Client: Which surface of the target does this nanobody cover? The target is peptidyl-prolyl cis-trans isomerase C.

Target sequence: MSQISAQHILVDHEYEITDLLKKIEEGKTFEELARDYSNCPSGKDGGSLGSFGKGMMVKPFEQAAFALKVGEVSGAVRTQFGYHLIKRTA

Starting nanobody: QWQLVESGGGLVQAGGSLRLSCTASGFTISNRDMGWYRQTAGNEREWVAFIDSKGTIEYADSVKGRFTISRDNAKNTVYLQMNSLKPEDTAVYYCATSDPRHPPRLSWGQGTPVTVSS

Folding the sequences together gives this model.
Amino acid sequence: MSQISAQHILVDHEYEITDLLKKIEEGKTFEELARDYSNCPSGKDGGSLGSFGKGMMVKPFEQAAFALKVGEVSGAVRTQFGYHLIKRTA
Amino acid sequence: QWQLVESGGGLVQAGGSLRLSCTASGFTISNRDMGWYRQTAGNEREWVAFIDSKGTIEYADSVKGRFTISRDNAKNTVYLQMNSLKPEDTAVYYCATSDPRHPPRLSWGQGTPVTVSS
């Protein structure tokens, strides 16, 4: 499989990822949380990044995203922009 | 215009060395994580080396001990010193950094081809 699809939420602090994971367990949708909390412009599209292959994303993000099963949500993933929560959608 | 320009590629015999350069224009690299990737025909781009804005360095296992990444923020340039080159190092080499308008996407240059003959 050379491509996957994913959503993400970018926040400034690791503890915000923990808070987001709790909200997901409580029934909030990933898209709703991306719109409410993400510091990335993709947040207004529910955090959608569309489809991408290897070599298109920064290494820490790529490594975490490709390790997810479809439907799975990551833990905190650090990049130079802050912390990401990632959900693989396909 | 944001631009990364790789140079220094060429043809070299196995066991030889090359030094690749990547110069940024339109932005400064001083607060950025920078990396090198390579791509052979028919394959996905492969990560090679990484250096963060504080100088923390990581290498792919296949190049560890042979390649050295460095940065010169004053020249807005990242280097890849490639020693003990092998034919399997033959690839197009790309310098890359994150695109701040589209995190977490990479942005990169046109690439510089490296051919290592046996």

Consultant: It covers a patch made mostly of loops, with some helix and strand, including the target's Gly55 to Phe61 stretch, Leu10, Leu49, Gln80 and Phe81. All structures and outcomes here come from computational prediction rather than measurement. Numbering runs sequentially along each chain and follows no antibody scheme.

Client: The first trial gives the binder Asp33Gln + Arg101Met, in its CDR1 and CDR3 loops. What happens?

Consultant: Computed binding stays about level. Like the aspartate, Gln33 rests against target Gln80 and shares a backbone hydrogen bond with it, while either side chain at 101 only grazes target Pro41. Removing the two charges leaves those contacts as they were, and the start remains the running best.

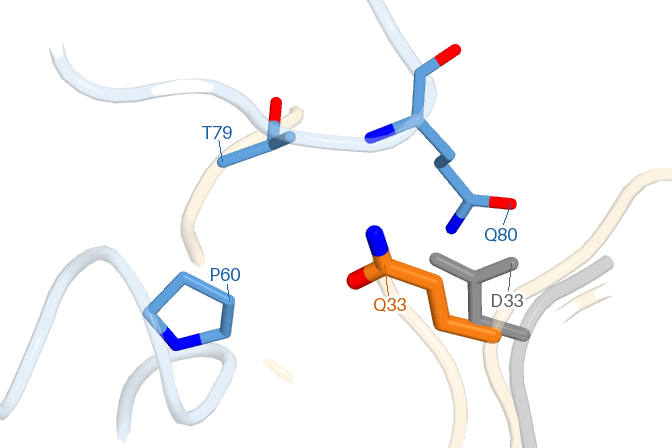
Asp33Gln is shown with the old side chain in gray, the new one in orange, and target Pro60, Thr79 and Gln80 in blue. These views use one predicted model apiece and draw its polar contacts as dashes; some don't hold up in repeat predictions, and the text doesn't count them.

Client: What about Arg101Tyr + Pro103Asn, both in CDR3?

Consultant: The modelled interaction gets stronger, making this the running best. Tyr101 lies against target Pro41, which arginine hardly reached. Asn103 keeps proline's contact with target Phe81 but gives up Leu10, and binder Ser98 loses its hydrogen bond to target Gln80. Aromatic rings often sit well against proline, which may outweigh those losses, though neither substitution can be credited alone.

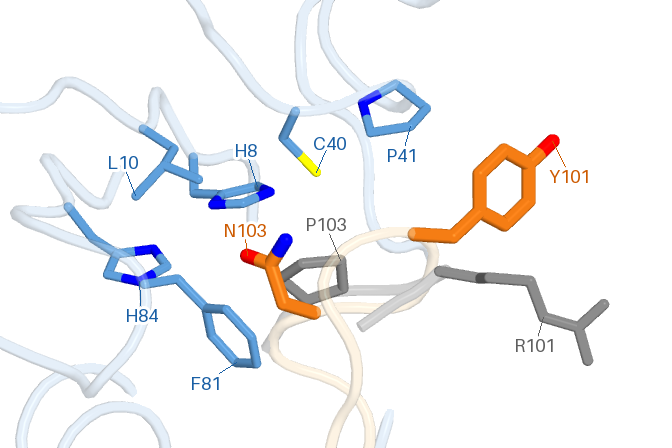
Arg101Tyr + Pro103Asn appears with target Leu10, Pro41 and Phe81.

Client: How does Asp33Pro + Ser98Asn, in CDR1 and CDR3, compare with that?

Consultant: Computed binding goes down sharply. In the running best, Asp33 has its backbone hydrogen bond with target Gln80 and Ser98 touches target Phe81. The variant cannot be placed reliably, so its contacts are unknown. Proline restricts the backbone and lacks an amide hydrogen, which might disturb CDR1.

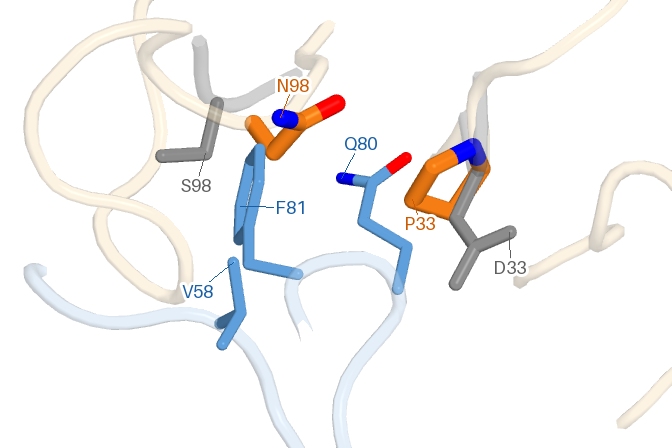
Asp33Pro + Ser98Asn is laid onto the earlier design's pose, beside target Val58, Gln80 and Phe81.

Client: And Asp33Tyr + Asp99Met, in the same two loops?

Consultant: Computed binding goes up, and both substitutions are carried forward. Tyr33 retains the backbone hydrogen bond with target Gln80, leans on Val58 and hydrogen-bonds to the backbone of Lys59. Tyrosine plausibly suits this spot by offering both a ring and a hydroxyl. Met99 makes no lasting contact, where aspartate skimmed target Phe81, although removing that charge could still matter.

Other contacts shift too. Binder Phe50 now meets target Lys59 and Pro60, and binder Asp52 meets target Gln80. Meanwhile, binder Ser98 and Pro100 ease off target Phe81, as Tyr101 does from target Pro41.

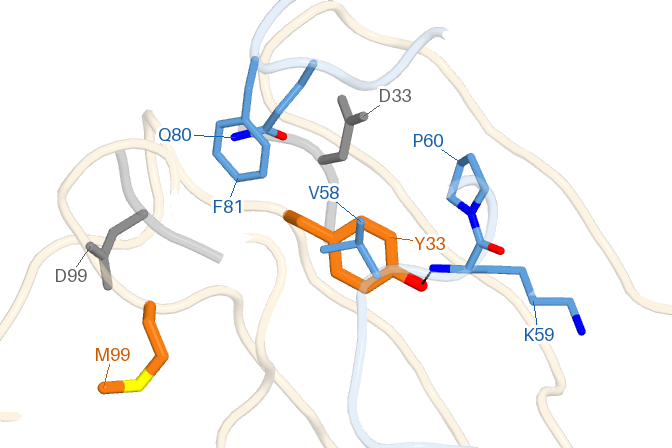
Asp33Tyr + Asp99Met is drawn with target Val58, Lys59, Gln80 and Phe81.

Client: What does His102Asn + Pro104Val do in CDR3?

Consultant: It makes the modelled interaction stronger and becomes the running best. Asn102 keeps histidine's contact with target Leu10, leaves Phe81 and adds a hydrogen bond to the backbone of Asn39. Like proline, Val104 touches target Leu49, Met57 and Phe61 and bonds backbone to backbone with Val58, but it trades His8 for packing against Val58 and Phe81.

Valine may fit this hydrophobic pocket more snugly, though the new bond at 102 could matter as much. The gain comes despite binder Arg105 and Trp108 losing hydrogen bonds to the backbones of target Ser51 and Gly55, respectively.

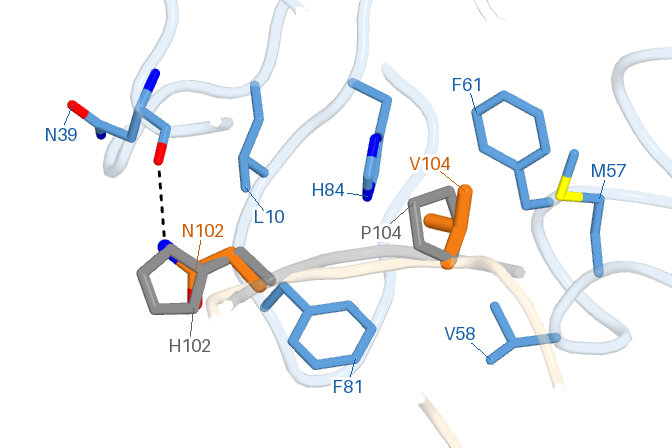
His102Asn + Pro104Val is shown among target Leu10, Asn39, Met57, Val58, Phe61 and Phe81.

Client: What follows from Tyr33Glu + Lys54Tyr, in CDR1 and CDR2?

Consultant: A much weaker modelled interaction, with no dependable placement. Tyr33 had been lying against target Val58, and binder Lys54 against target Gln80. Putting a carboxylate where a ring covered a nonpolar side chain is a plausible cost, but the CDR2 substitution may contribute.

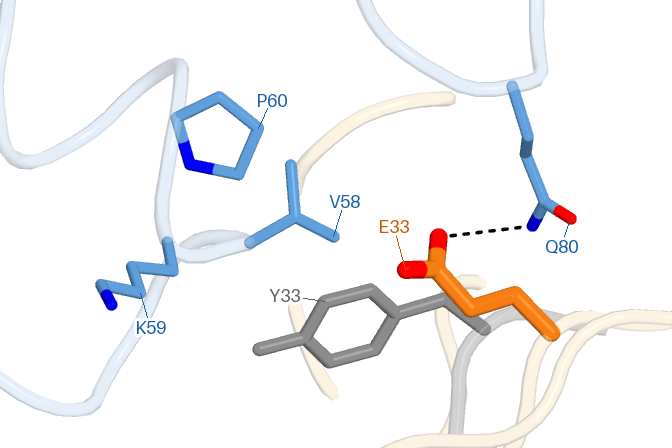
Tyr33Glu appears beside target Val58, Lys59, Pro60 and Gln80.

Client: How about the CDR3 neighbours, Val104Ile + Arg105Leu?

Consultant: Computed binding drops a long way. Ile104 keeps all of valine's partners. Leu105 touches target Met56 and Met57, but its side chain cannot make arginine's hydrogen bond to the Leu49 backbone. Binder Asn31 also loses its backbone hydrogen bond with target Gln80. The missing arginine bond is a likely cause, though isoleucine's extra bulk cannot be excluded.

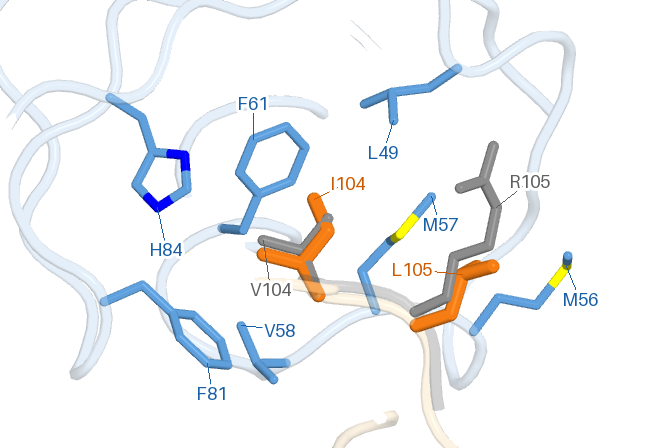
Val104Ile + Arg105Leu is drawn with target Leu49, Met56, Met57, Val58 and Phe61.

Client: And Asn31Leu + Arg105Ile, in CDR1 and CDR3?

Consultant: The modelled interaction gets far weaker. Leu31 only brushes target Gln80, without asparagine's backbone bond. Ile105 still touches target Met57 but has no bond to Leu49. The same hydrogen bonds disappear as in the previous trial, suggesting that nonpolar contact does not replace them.

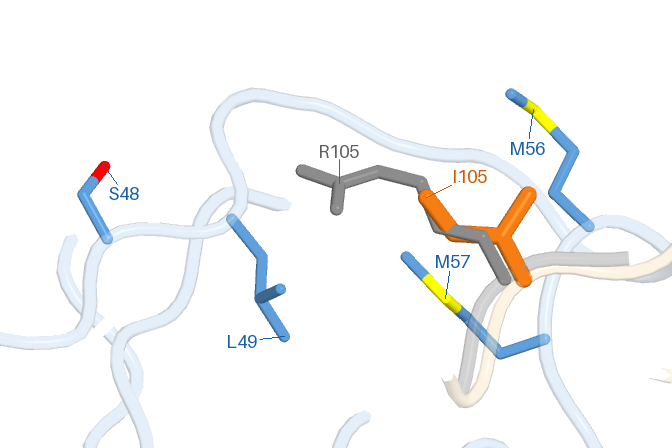
Arg105Ile is shown near target Ser48, Leu49, Met56 and Met57.

Client: Where does Tyr101Asp + Val104Lys, within CDR3, land?

Consultant: Far lower in computed binding, and without a trustworthy arrangement of the two proteins. Tyr101 hardly reaches target Pro41 in the running best, whereas Val104 is surrounded by hydrophobic side chains. The cost of burying lysine's charge there seems the likelier explanation.

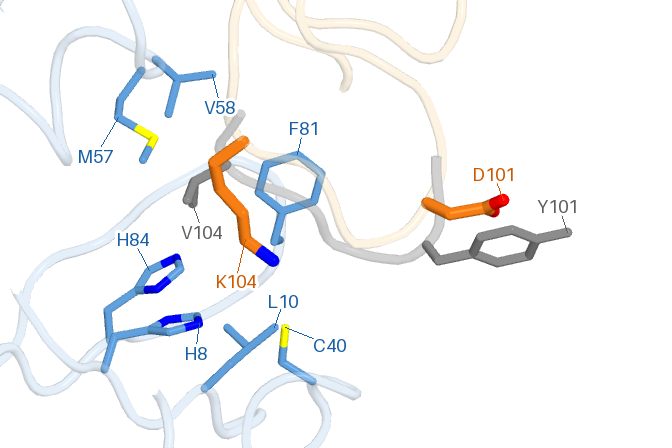
Tyr101Asp + Val104Lys appears with target Leu10, Cys40, Met57, Val58 and Phe81.

Client: What is the result of Asn31Asp + Val104Ser?

Consultant: The modelled interaction weakens greatly. Ser104 preserves the backbone bond with target Val58, but its packing shrinks to Phe61 alone, so a small polar group apparently serves this pocket poorly. Asp31 loses the bond with target Gln80, and binder Asn102 the one with target Asn39. Binder Arg105 regains its bond to target Ser51, which does not make up the difference.

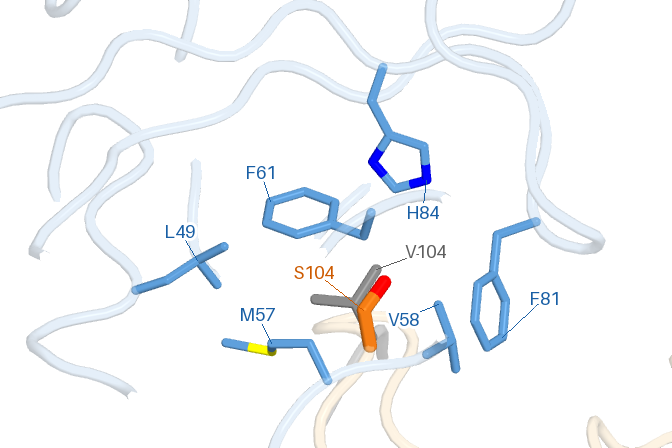
Val104Ser is drawn among target Leu49, Met57, Val58, Phe61 and Phe81.

Client: How does Tyr33Trp + Ser98Lys fare?

Consultant: Computed binding falls steeply, and the variant has no reliable position on the target. Tryptophan is aromatic but larger than tyrosine, and lacks the hydroxyl that could bond to the target's Lys59 backbone. Ser98 sits just at the edge of target Val58 and Phe81, where a long charged chain might be awkward. Either could be responsible.

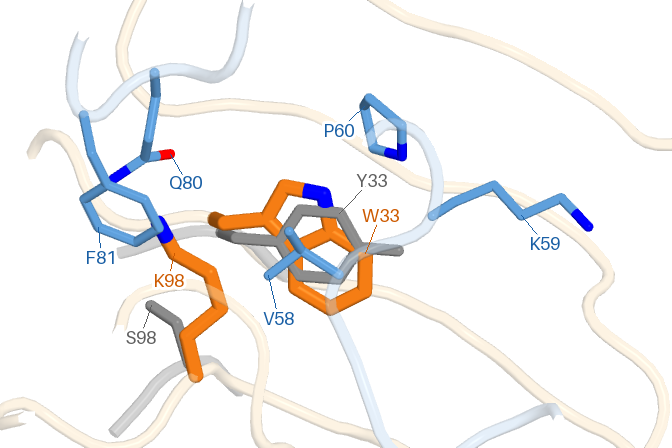
Tyr33Trp + Ser98Lys is overlaid on the earlier design's pose, with target Val58, Lys59, Gln80 and Phe81.

Client: What about Asn102His + Val104Gly?

Consultant: The modelled interaction becomes much weaker, leaving the new contacts uncertain. Glycine has no side chain to fill valine's pocket and makes the loop more flexible. Restoring histidine may also forfeit the bond to target Asn39, but earlier running bests carried His102, so I suspect glycine more.

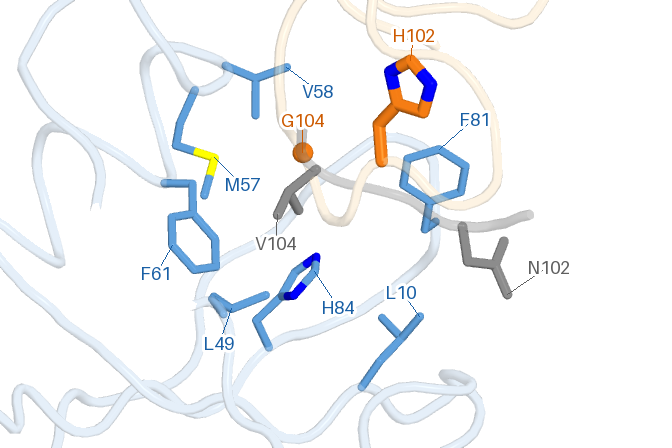
Asn102His + Val104Gly is shown with target Leu10, Leu49, Met57, Phe61 and Phe81.

Client: And Tyr33Trp + Val104Leu?

Consultant: Computed binding goes down heavily, and no convincing complex emerges. Tyr33 and Val104 both press on target Val58 in the running best, so enlarging them may crowd that area. Since tryptophan also appears in another much weaker variant, this says little about leucine alone.

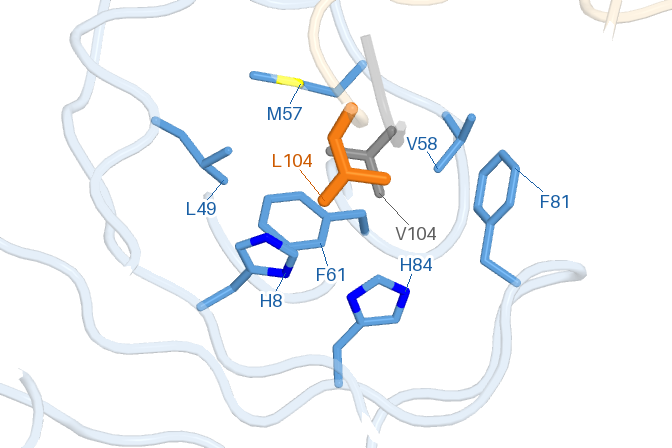
Val104Leu appears among target Leu49, Met57, Val58, Phe61 and Phe81.

Client: What happens with Asn103Arg + Arg105Ser in CDR3?

Consultant: The modelled interaction is far weaker. Arg103 settles against target Cys40 and Phe81, where asparagine made little contact, but Ser105 loses the Leu49 bond and scarcely reaches Met56 and Met57. Binder Asn102 lets go of target Leu10 and Asn39, and Val104 of target Phe81. New hydrogen bonds from binder Tyr37 to target Met57 and binder Tyr101 to target Ser42 do not compensate. Arginine's value seems to depend on its place in the loop.

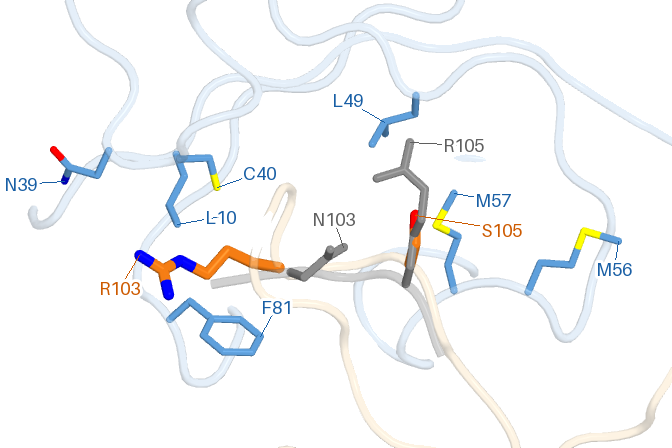
Asn103Arg + Arg105Ser is drawn with target Cys40, Leu49, Met56, Met57 and Phe81.

Client: How about Arg32Lys + Asn102Asp, in CDR1 and CDR3?

Consultant: There is a large fall in computed binding. Position 32 only skims target Gln80 either way. Asp102 leaves target Leu10 and Asn39 for Leu49, and binder Val104 loses target Phe81, although Tyr101 gains hydrogen bonds to target Ser42 and Asp45. Aspartate lacks asparagine's side-chain hydrogen bond donor, which may explain the rearrangement.

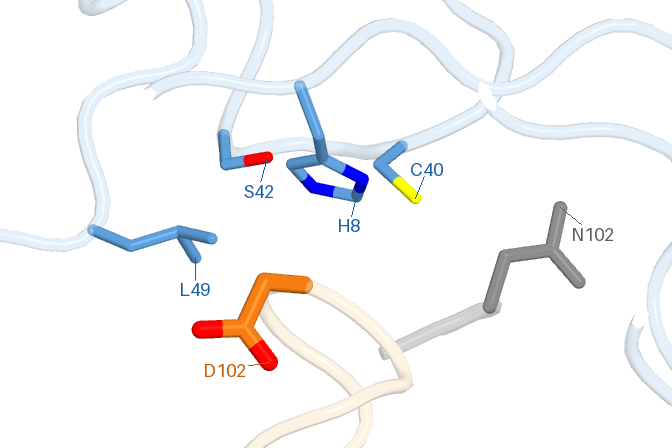
Asn102Asp is shown with the old binder laid onto the new pose, near target His8, Cys40, Ser42 and Leu49.

Client: What does Ser53Val + Lys54Val do in CDR2?

Consultant: It weakens the modelled interaction by a wide margin. Ser53's hydrogen bonds with target Gln80 give way to valine packing against Arg78, Thr79 and Gln80. Position 54 leaves target Gln80 and merely grazes Arg78. Binder Asn31 and Asp52 also lose their hold on Gln80, as framework Glu44 does on target Met1.

Binder Ser98 gains a backbone bond with Gln80, and Tyr33 adds packing against target Lys59 and Pro60. Even so, the original polar contacts appear to suit that glutamine better.

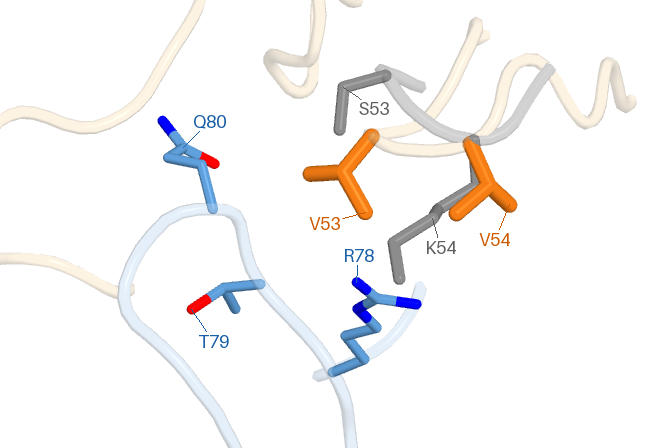
Ser53Val + Lys54Val is shown with the old binder laid onto the new pose, beside target Arg78, Thr79 and Gln80.

Client: And Phe50Glu + Val104Trp, in CDR2 and CDR3?

Consultant: Computed binding goes far down, with the binder's placement unresolved. Glutamate removes the ring that lay against target Lys59 and Pro60, while tryptophan is probably too large for valine's pocket. Their effects cannot be separated.

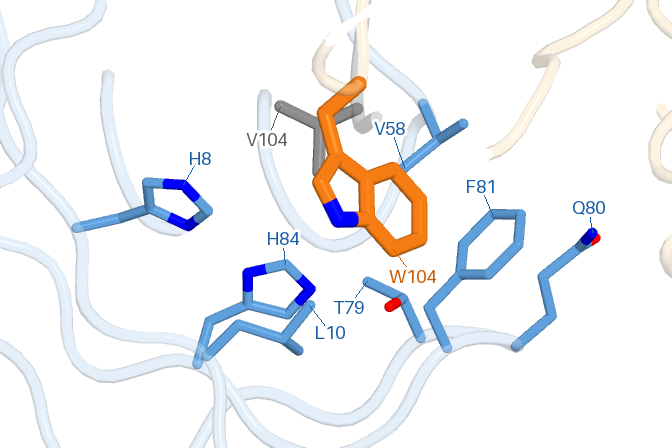
Val104Trp appears with target His8, Leu10, Val58, Phe81 and His84.

Client: What comes of Asn31Thr + Leu106Ser, in CDR1 and CDR3?

Consultant: The modelled interaction gets much weaker, and the variant's contacts cannot be read reliably. Leu106 had covered target Met56, Met57 and Val58 while bonding backbone to backbone with Met56. Serine could in principle keep that bond but offers little nonpolar surface. Threonine might also disturb position 31's bond with target Gln80.

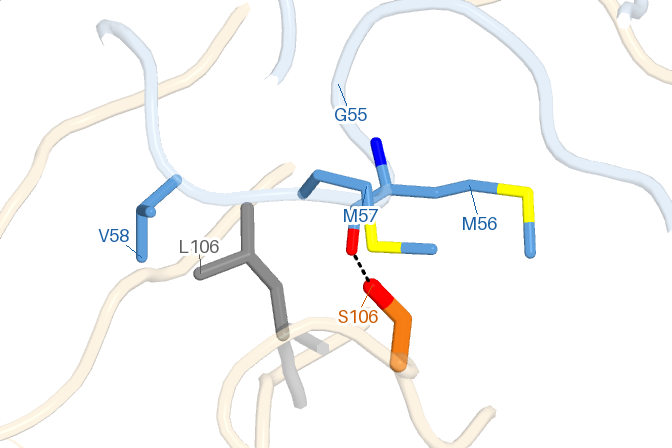
Leu106Ser is drawn beside target Gly55, Met56, Met57 and Val58.

Client: Which design ranks highest overall?

Consultant: The one from the fifth trial, carrying Asp33Tyr + Asp99Met + Arg101Tyr + His102Asn + Pro103Asn + Pro104Val. Its computed binding is far above the start's, and its interface is predicted with confidence.

Its sequence: QWQLVESGGGLVQAGGSLRLSCTASGFTISNRYMGWYRQTAGNEREWVAFIDSKGTIEYADSVKGRFTISRDNAKNTVYLQMNSLKPEDTAVYYCATSMPYNNVRLSWGQGTPVTVSS

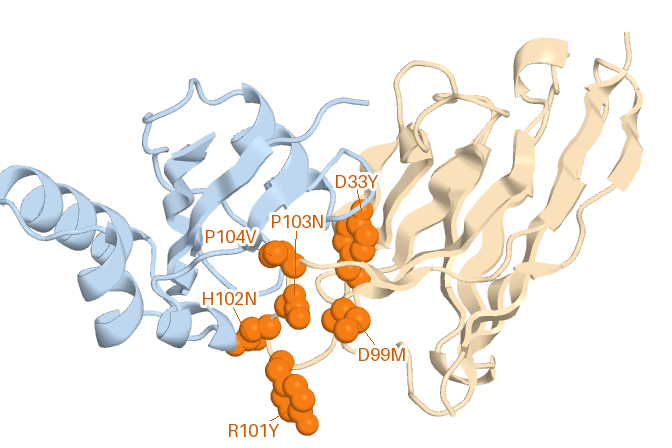
The whole final complex shows the target in pale blue and the binder in pale orange, with side chains that differ from the start as orange spheres.

Client: So what does this target want from a binder?

Consultant: The predictions favor a CDR3 whose backbone pairs with target Met56 and Val58. Along it, they favor a compact hydrophobic valine at 104, arginine at 105 to reach the target's Leu49 backbone, and a nonpolar leucine at 106. At 102 they prefer a neutral amide that can bond to target Asn39.

Outside that loop, they favor tyrosine at 33 and an aromatic ring at 50 against the target's Val58 to Pro60 stretch, with polar binder residues such as Asn31 and Ser53 around target Gln80.

Because substitutions come in pairs, each preference is an inference. With that caution, the predictions argue against charged, tiny or bulky residues at 104, proline, glutamate or tryptophan at 33, aspartate at 102, serine at 105 or 106, and trading the hydrogen bonds at 31, 53 or 105 for nonpolar contact.